Q: The target is a transport-associated domain protein from Pirellulaceae: MKDSIESRLRASLQRLGFSEIEVSSDDDGHVQLSGTVNNSSDRTSVLTIARTTPGVKRIANQVNVLS

The starting nanobody, numbered sequentially, is: QVQLQESGGGLVQAGGSLRLSCAASGSISNYDLMGWYRQAPGKEREFVAGITIDGSTHYADSVKGRFTISRDNAKNTVYLQMNSLKPEDTAVYYCAVQKLVPVRGSGTIFDLYYYWGQGTQVTVSS

Predicted structure:
């Protein structure tokens, strides 16, 4: 069974400590990210993890930084 | 049109070092991410290291502490210094550059455009 972009990205985020990030992706590589992180550096890290995942073609980054 | 020229691959013994280079030419410059991916036979292509236009670096866990990425924006070139090489680092290494294009009318949606090199073989013998 092939791993989806969604499952691979979710696994990468969980391994790197971003388990509070929700991932949704279609098979065309359109990814939506939502949820929360503690600071803007973490939001940048989440975006970088997503954009370096093979197959991703579009990202909607709706991750919020907790104030 | 973008052309990527990789160099620096080869055969090295475990514990050794190699330095990969990739120069991007063509009508596009100032890539938002320049980086390296690798693919071993029978495996999927995986991210190795990337460096953003602002200089932030990102590494796969398997190479962190051993590989160092850098870029020279004036030469539109990205480098990967690979130290303490292991047999499991054996793969074809691909240079990739990425441009983010904002989707009109959105502050949070970006299209990703990747451009890929032809690949260079790195073989680490034990």
């Amino acid at each position: 069974m092939k791993d989806s972009i969604e499952s691979r990205l979710r696994a990468s985020l969980q391994r790197l400590g971003f388990s509070e990030i929700e991932v949704s992706s279609d098979d065309d590589g359109h990814v939506q990210l939502s949820g929360t992180v503690n600071n803007s550096s973490d939001r940048t890290s989440v975006l970088t993890i997503a954009r370096t995942t093979p197959g991703v073609k579009r990202i909607a980054n709706q991750v919020n930084v907790l104030s | 049109q973008v052309q990527l020229q990789e160099s620096g691959g080869g055969l090295v013994q475990a514990g050794g070092s190699l330095r990969l280079s990739c120069a991007a030419s063509g009508s596009i410059s100032n890539y938002d991410l320049m980086g390296w991916y690798r693919q071993a036979p029978g495996k999927e292509r995986e991210f190795v290291a990337g460096i953003t236009i602002d200089g932030s670096t990102h590494y796969a866990d398997s190479v962190k502490g051993r590989f160092t990425i850098s870029r020279d924006n004036a030469k539109n070139t990205v480098y990967l210094q690979m130290n303490s090489l292991k047999p499991e680092d054996t793969a074809v290494y691909y240079c990739a550059v990425q441009k983010l294009v904002p989707v009109r009318g959105s502050g949070t949606i970006f299209d990703l455009y990747y451009y890929w090199g032809q690949g260079t073989q790195v073989t680490v013998s034990s």

A: All structures and binding changes here are computed predictions, unconfirmed by measurement.

Q: The binder's Ile109, in CDR3, packs against target Arg58 and Ala60. Is the predicted effect of Ile109→Val on affinity positive, negative, or null?

A: Null, so the starting design stays. Valine keeps those contacts, suggesting that isoleucine's extra carbon adds little.

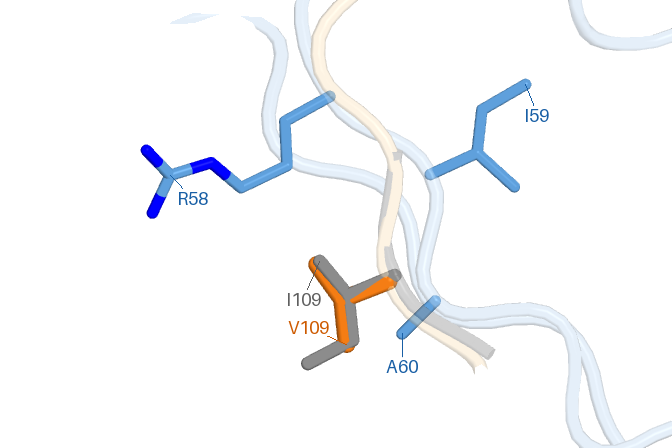
Ile109→Val beside target Arg58, Ile59 and Ala60, with the old side chain gray, the new one orange and target residues blue. Dashes in these pictures mark polar contacts in a single prediction; some don't hold up in repeat predictions, and the text doesn't count them.

Q: Thr108, in CDR3, makes a backbone-to-backbone hydrogen bond with target Asn61. Is the Thr108→Ile mutant a stronger binder?

A: No, it is predicted to bind about as well and is not kept. Isoleucine retains the bond and adds packing against target Ala60, Asn61 and Gln62, without evident benefit.

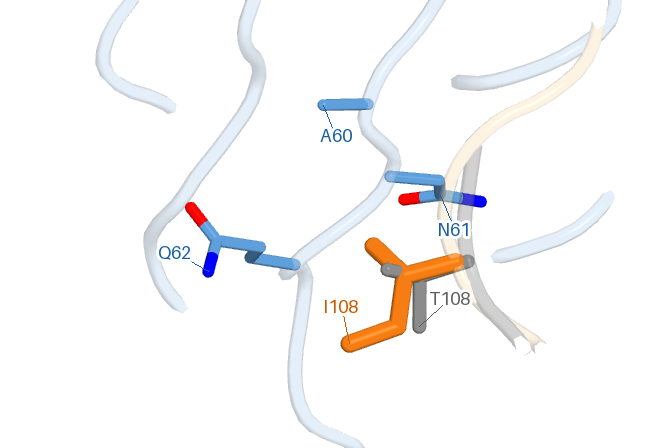
Thr108→Ile beside target Ala60, Asn61 and Gln62.

Q: Leu112, in CDR3, packs against target Arg51, Val56, Lys57, Arg58 and Ile59, and bonds backbone to backbone with Lys57. Does Leu112→Phe weaken the interaction?

A: Yes, the predicted interaction weakens, so leucine stays. The mutant has no reliable modelled placement. A rigid ring may not fit where the branched leucine sits.

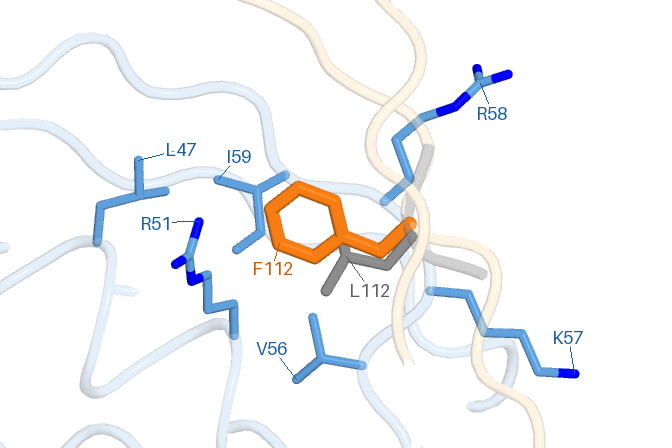
Leu112→Phe among target Leu47, Arg51, Val56, Lys57, Arg58 and Ile59.

Q: Does Ile109→Pro, at the position touching target Arg58 and Ala60, improve binding?

A: No, it makes predicted binding far worse and is dropped. How this mutant would dock is uncertain. Proline restricts the backbone and probably distorts the segment whose neighboring residues bond with the target's main chain.

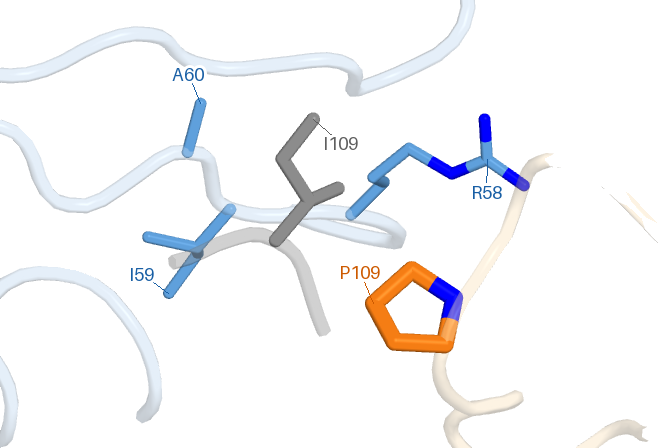
Ile109→Pro laid onto the earlier pose, beside target Arg58, Ile59 and Ala60.

Q: Leu100, in CDR3, packs against target Arg51, while Leu112 touches Arg51 and the Val56–Ile59 stretch. Evaluate Leu100→Glu + Leu112→Asp: better binder, worse binder, or equivalent?

A: A far worse binder in the prediction, so neither is kept. No dependable pose emerges. Despite the positive residues nearby, acids probably cannot replace hydrophobic packing, though the two mutations' effects cannot be separated.

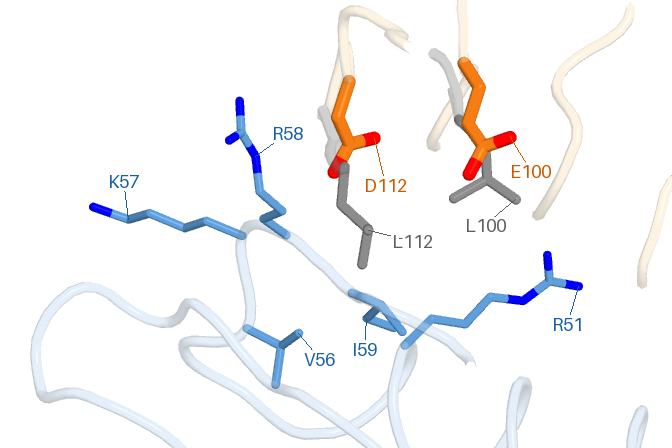
Leu100→Glu + Leu112→Asp laid onto the earlier pose, near target Arg51 and Val56 through Ile59.

Q: Leu33, in CDR1, grazes target Arg51 and Thr52, and Asp111, in CDR3, forms a salt bridge with target Arg58. Is the effect of Leu33→Ile + Asp111→Glu positive, negative, or null?

A: Negative, as predicted, and both are dropped. Ile33 packs against Arg51, while Glu111 keeps the salt bridge and also rests against Arg58. These contacts do not explain the decline.

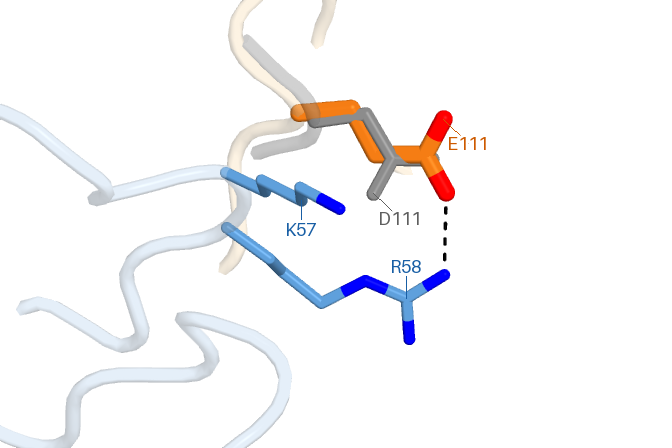
Asp111→Glu beside target Lys57 and Arg58.

Q: With only that lightly touching Leu33 changed, is the Leu33→Ile mutant a stronger binder?

A: No, it is a weaker binder in the model, so leucine stays. Ile33 again packs against Arg51. Binder Tyr37 now meets target Pro54, and binder Glu44 pairs with target Arg8 but approaches the like-charged Asp3. Isoleucine's branching near the backbone may alter the fit. This mutation could account for the previous loss, leaving Asp111→Glu unresolved.

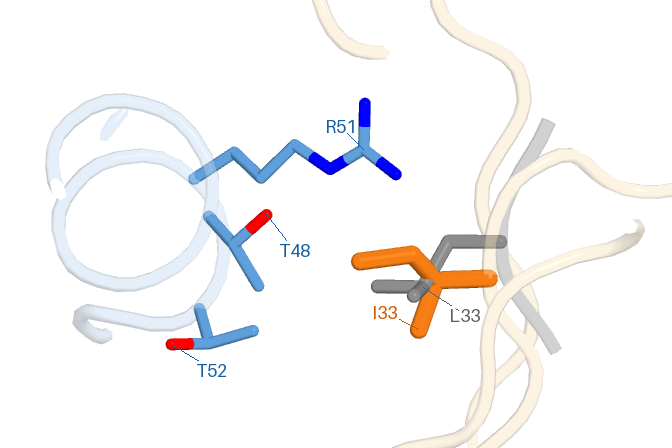
Leu33→Ile beside target Thr48, Arg51 and Thr52.

Q: Phe110, in CDR3, bonds backbone to backbone with target Ile59. Does Phe110→Tyr weaken the interaction?

A: No, the predicted interaction tightens, making this the best design so far. Tyrosine keeps the same bond and adds no target contact, so the reason is unclear. Its hydroxyl might suit solvent exposure or steady the loop.

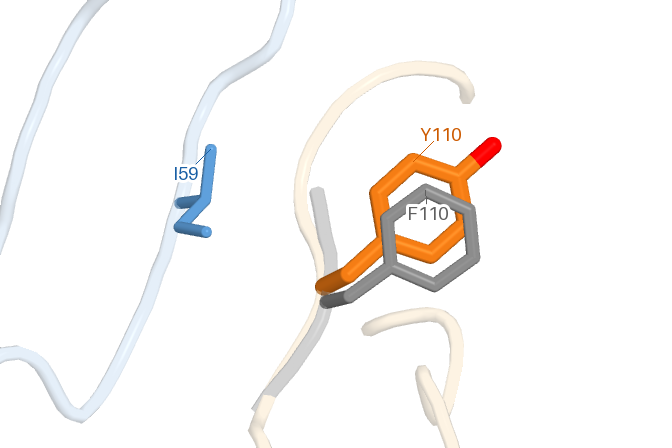
Phe110→Tyr beside target Ile59.

Q: In that design, Leu112 packs against target Arg51, Val56 and Lys57 and keeps its backbone bond to Lys57. Does Leu112→Trp improve binding?

A: No, it makes computed binding far worse and is discarded. The mutant cannot be placed with confidence. As with phenylalanine, the ring is probably too bulky for this spot.

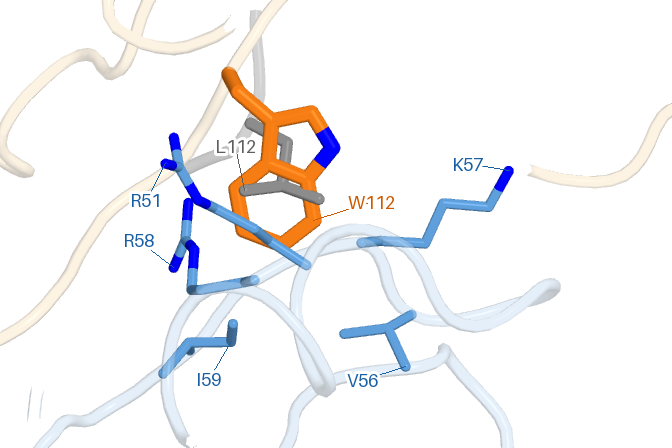
Leu112→Trp among target Arg51 and Val56 through Ile59.

Q: Evaluate Leu112→Lys, replacing those same leucine contacts: better binder, worse binder, or equivalent?

A: A far worse binder by prediction, with no trustworthy pose, so leucine remains. Lysine would bring a positive charge near target Arg51 and Lys57 while giving up leucine's shape, and both probably hurt.

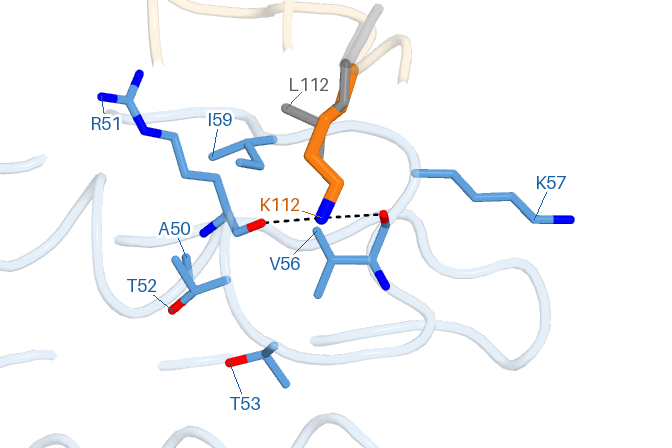
Leu112→Lys among target Ala50, Arg51, Thr52, Thr53, Val56, Lys57 and Ile59.

Q: Asp111 pairs with target Arg58, next to Leu112 on Arg51, Val56 and Lys57. Is the effect of Asp111→Thr + Leu112→Gly positive, negative, or null?

A: Negative in the prediction, so neither carries forward. Thr111 hydrogen-bonds to Lys57's backbone, which Gly112 only brushes, and the binder shifts. Its Asp32 now packs against target Arg51, and its Leu100 against Arg58 and Ile59. However, binder Phe47, His58 and Asp61 lose their respective contacts with target Thr52, Thr48 and Arg15. Removing the salt bridge and leucine together probably unanchors CDR3.

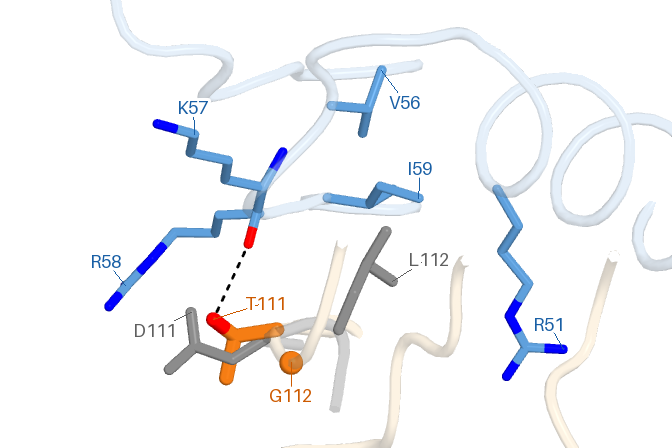
Asp111→Thr + Leu112→Gly near target Arg51 and Val56 through Ile59.

Q: In the best design so far, Leu33 packs against target Arg51. Is the Leu33→Ala mutant a stronger binder?

A: No, it is predicted to be far weaker and is set aside. Alanine hardly reaches Arg51, and binder Gln98 loses a hydrogen bond to that arginine. Given the isoleucine result, leucine's length and shape may both help position Arg51.

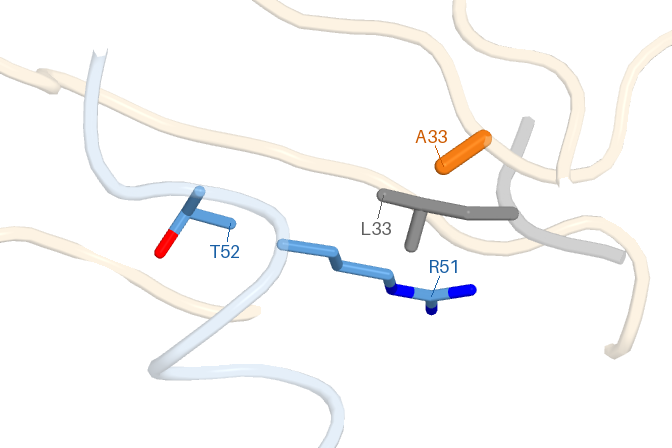
Leu33→Ala beside target Arg51 and Thr52.

Q: Tyr31, in CDR1, hydrogen-bonds through its backbone to target Arg51, and Thr108 bonds to target Asn61's backbone. Does Tyr31→Gly + Thr108→Ser weaken the interaction?

A: No, the modelled interaction tightens, and this becomes the best design so far. Both bonds persist, since neither needs the old side chain. Glycine may let CDR1 settle more comfortably, but the contacts do not explain the gain, and neither mutation can be credited alone.

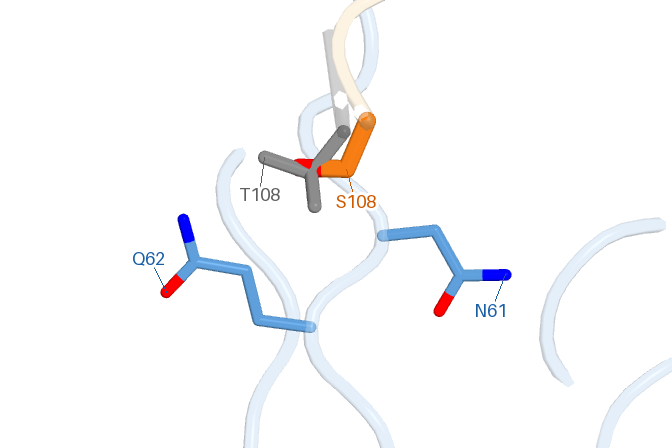
Thr108→Ser beside target Asn61 and Gln62.

Q: Asp32, in CDR1, only just touches target Arg51. Does Asp32→Glu improve binding?

A: No, it makes predicted binding worse and is not kept. The longer glutamate forms a salt bridge with Arg51, and binder Leu112 gains packing against target Ile59. Those additions leave the loss unexplained.

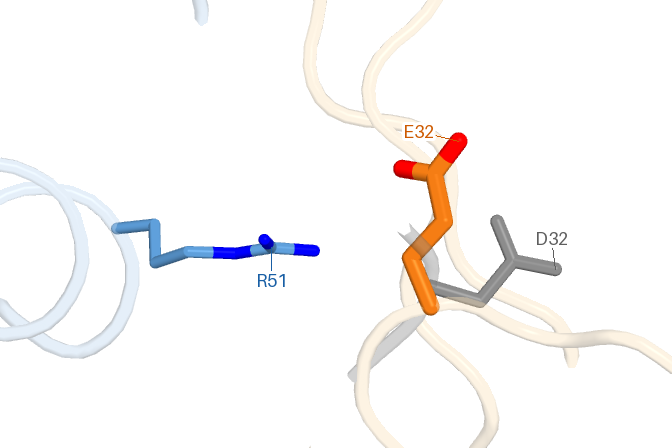
Asp32→Glu beside target Arg51.

Q: Evaluate Asp32→Gly, at that same slight contact with Arg51: better binder, worse binder, or equivalent?

A: A worse binder in the model, so aspartate stays. Glycine also just grazes Arg51, and Leu112 again reaches Ile59. Since both lengthening and removing the side chain hurt, aspartate may help shape CDR1.

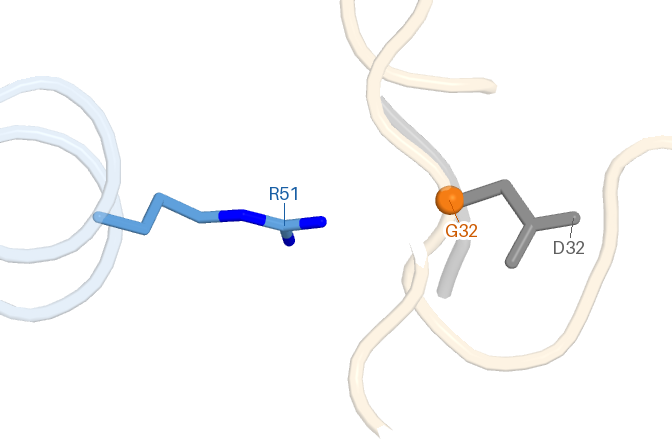
Asp32→Gly beside target Arg51.

Q: The binder's own Thr52, in CDR2, has no consistent target contact. Is the effect of Thr52→Leu positive, negative, or null?

A: Positive, by prediction, and it is kept. Leucine lightly touches Thr44, Thr48 and Arg51 on a target helix. It may fill a gap at the interface's edge, though such faint contacts make that tentative.

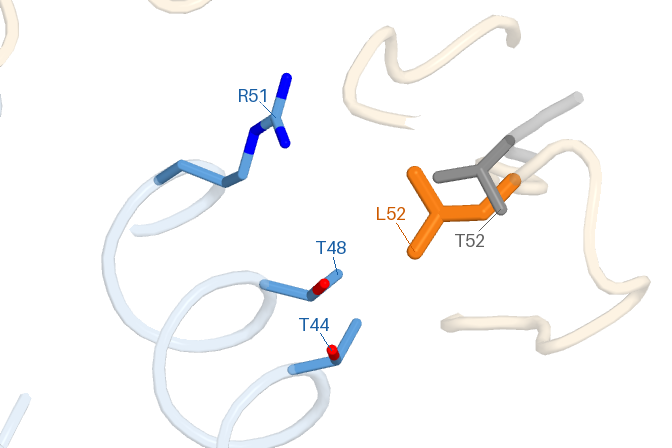
Binder Thr52→Leu beside target Thr44, Thr48 and Arg51.

Q: Which design is best overall?

A: The one carrying Tyr31→Gly + Thr52→Leu + Thr108→Ser + Phe110→Tyr. It is predicted to bind far better than the start, with a confidently modelled interface.

Its sequence is: QVQLQESGGGLVQAGGSLRLSCAASGSISNGDLMGWYRQAPGKEREFVAGILIDGSTHYADSVKGRFTISRDNAKNTVYLQMNSLKPEDTAVYYCAVQKLVPVRGSGSIYDLYYYWGQGTQVTVSS

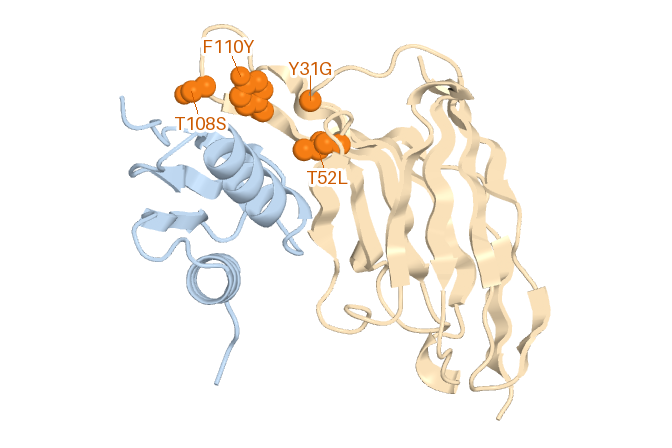
The final complex, with the target pale blue, the binder pale orange and side chains that differ from the start as orange spheres.

Q: What does this target want from a binder?

A: The predictions favor a CDR3 running along the target's Lys57–Asn61 stretch, with backbone bonds from binder positions 108, 110 and 112. Position 108 accepts several side chains, 109 takes isoleucine or valine, and 110 prefers tyrosine to phenylalanine. Asp111 supplies an acid for target Arg58, and Leu112 fits against Arg51, Val56 and Lys57.

Target Arg51 is the other focus, with packing from binder Leu33 and Leu100 and hydrogen bonds from Gln98 and Gly31's backbone. Aspartate is favored at binder position 32 and leucine at 52. Binder Phe47, His58 and Asp61 extend the interface to target Thr52, Thr48 and Arg15, though none is tested by mutation.

The predictions argue against proline at 109, aromatic rings or charges at 112, and shortening or rebranching Leu33. They also caution against counting on an added contact, since even a new salt bridge to Arg51 comes with weaker modelled binding.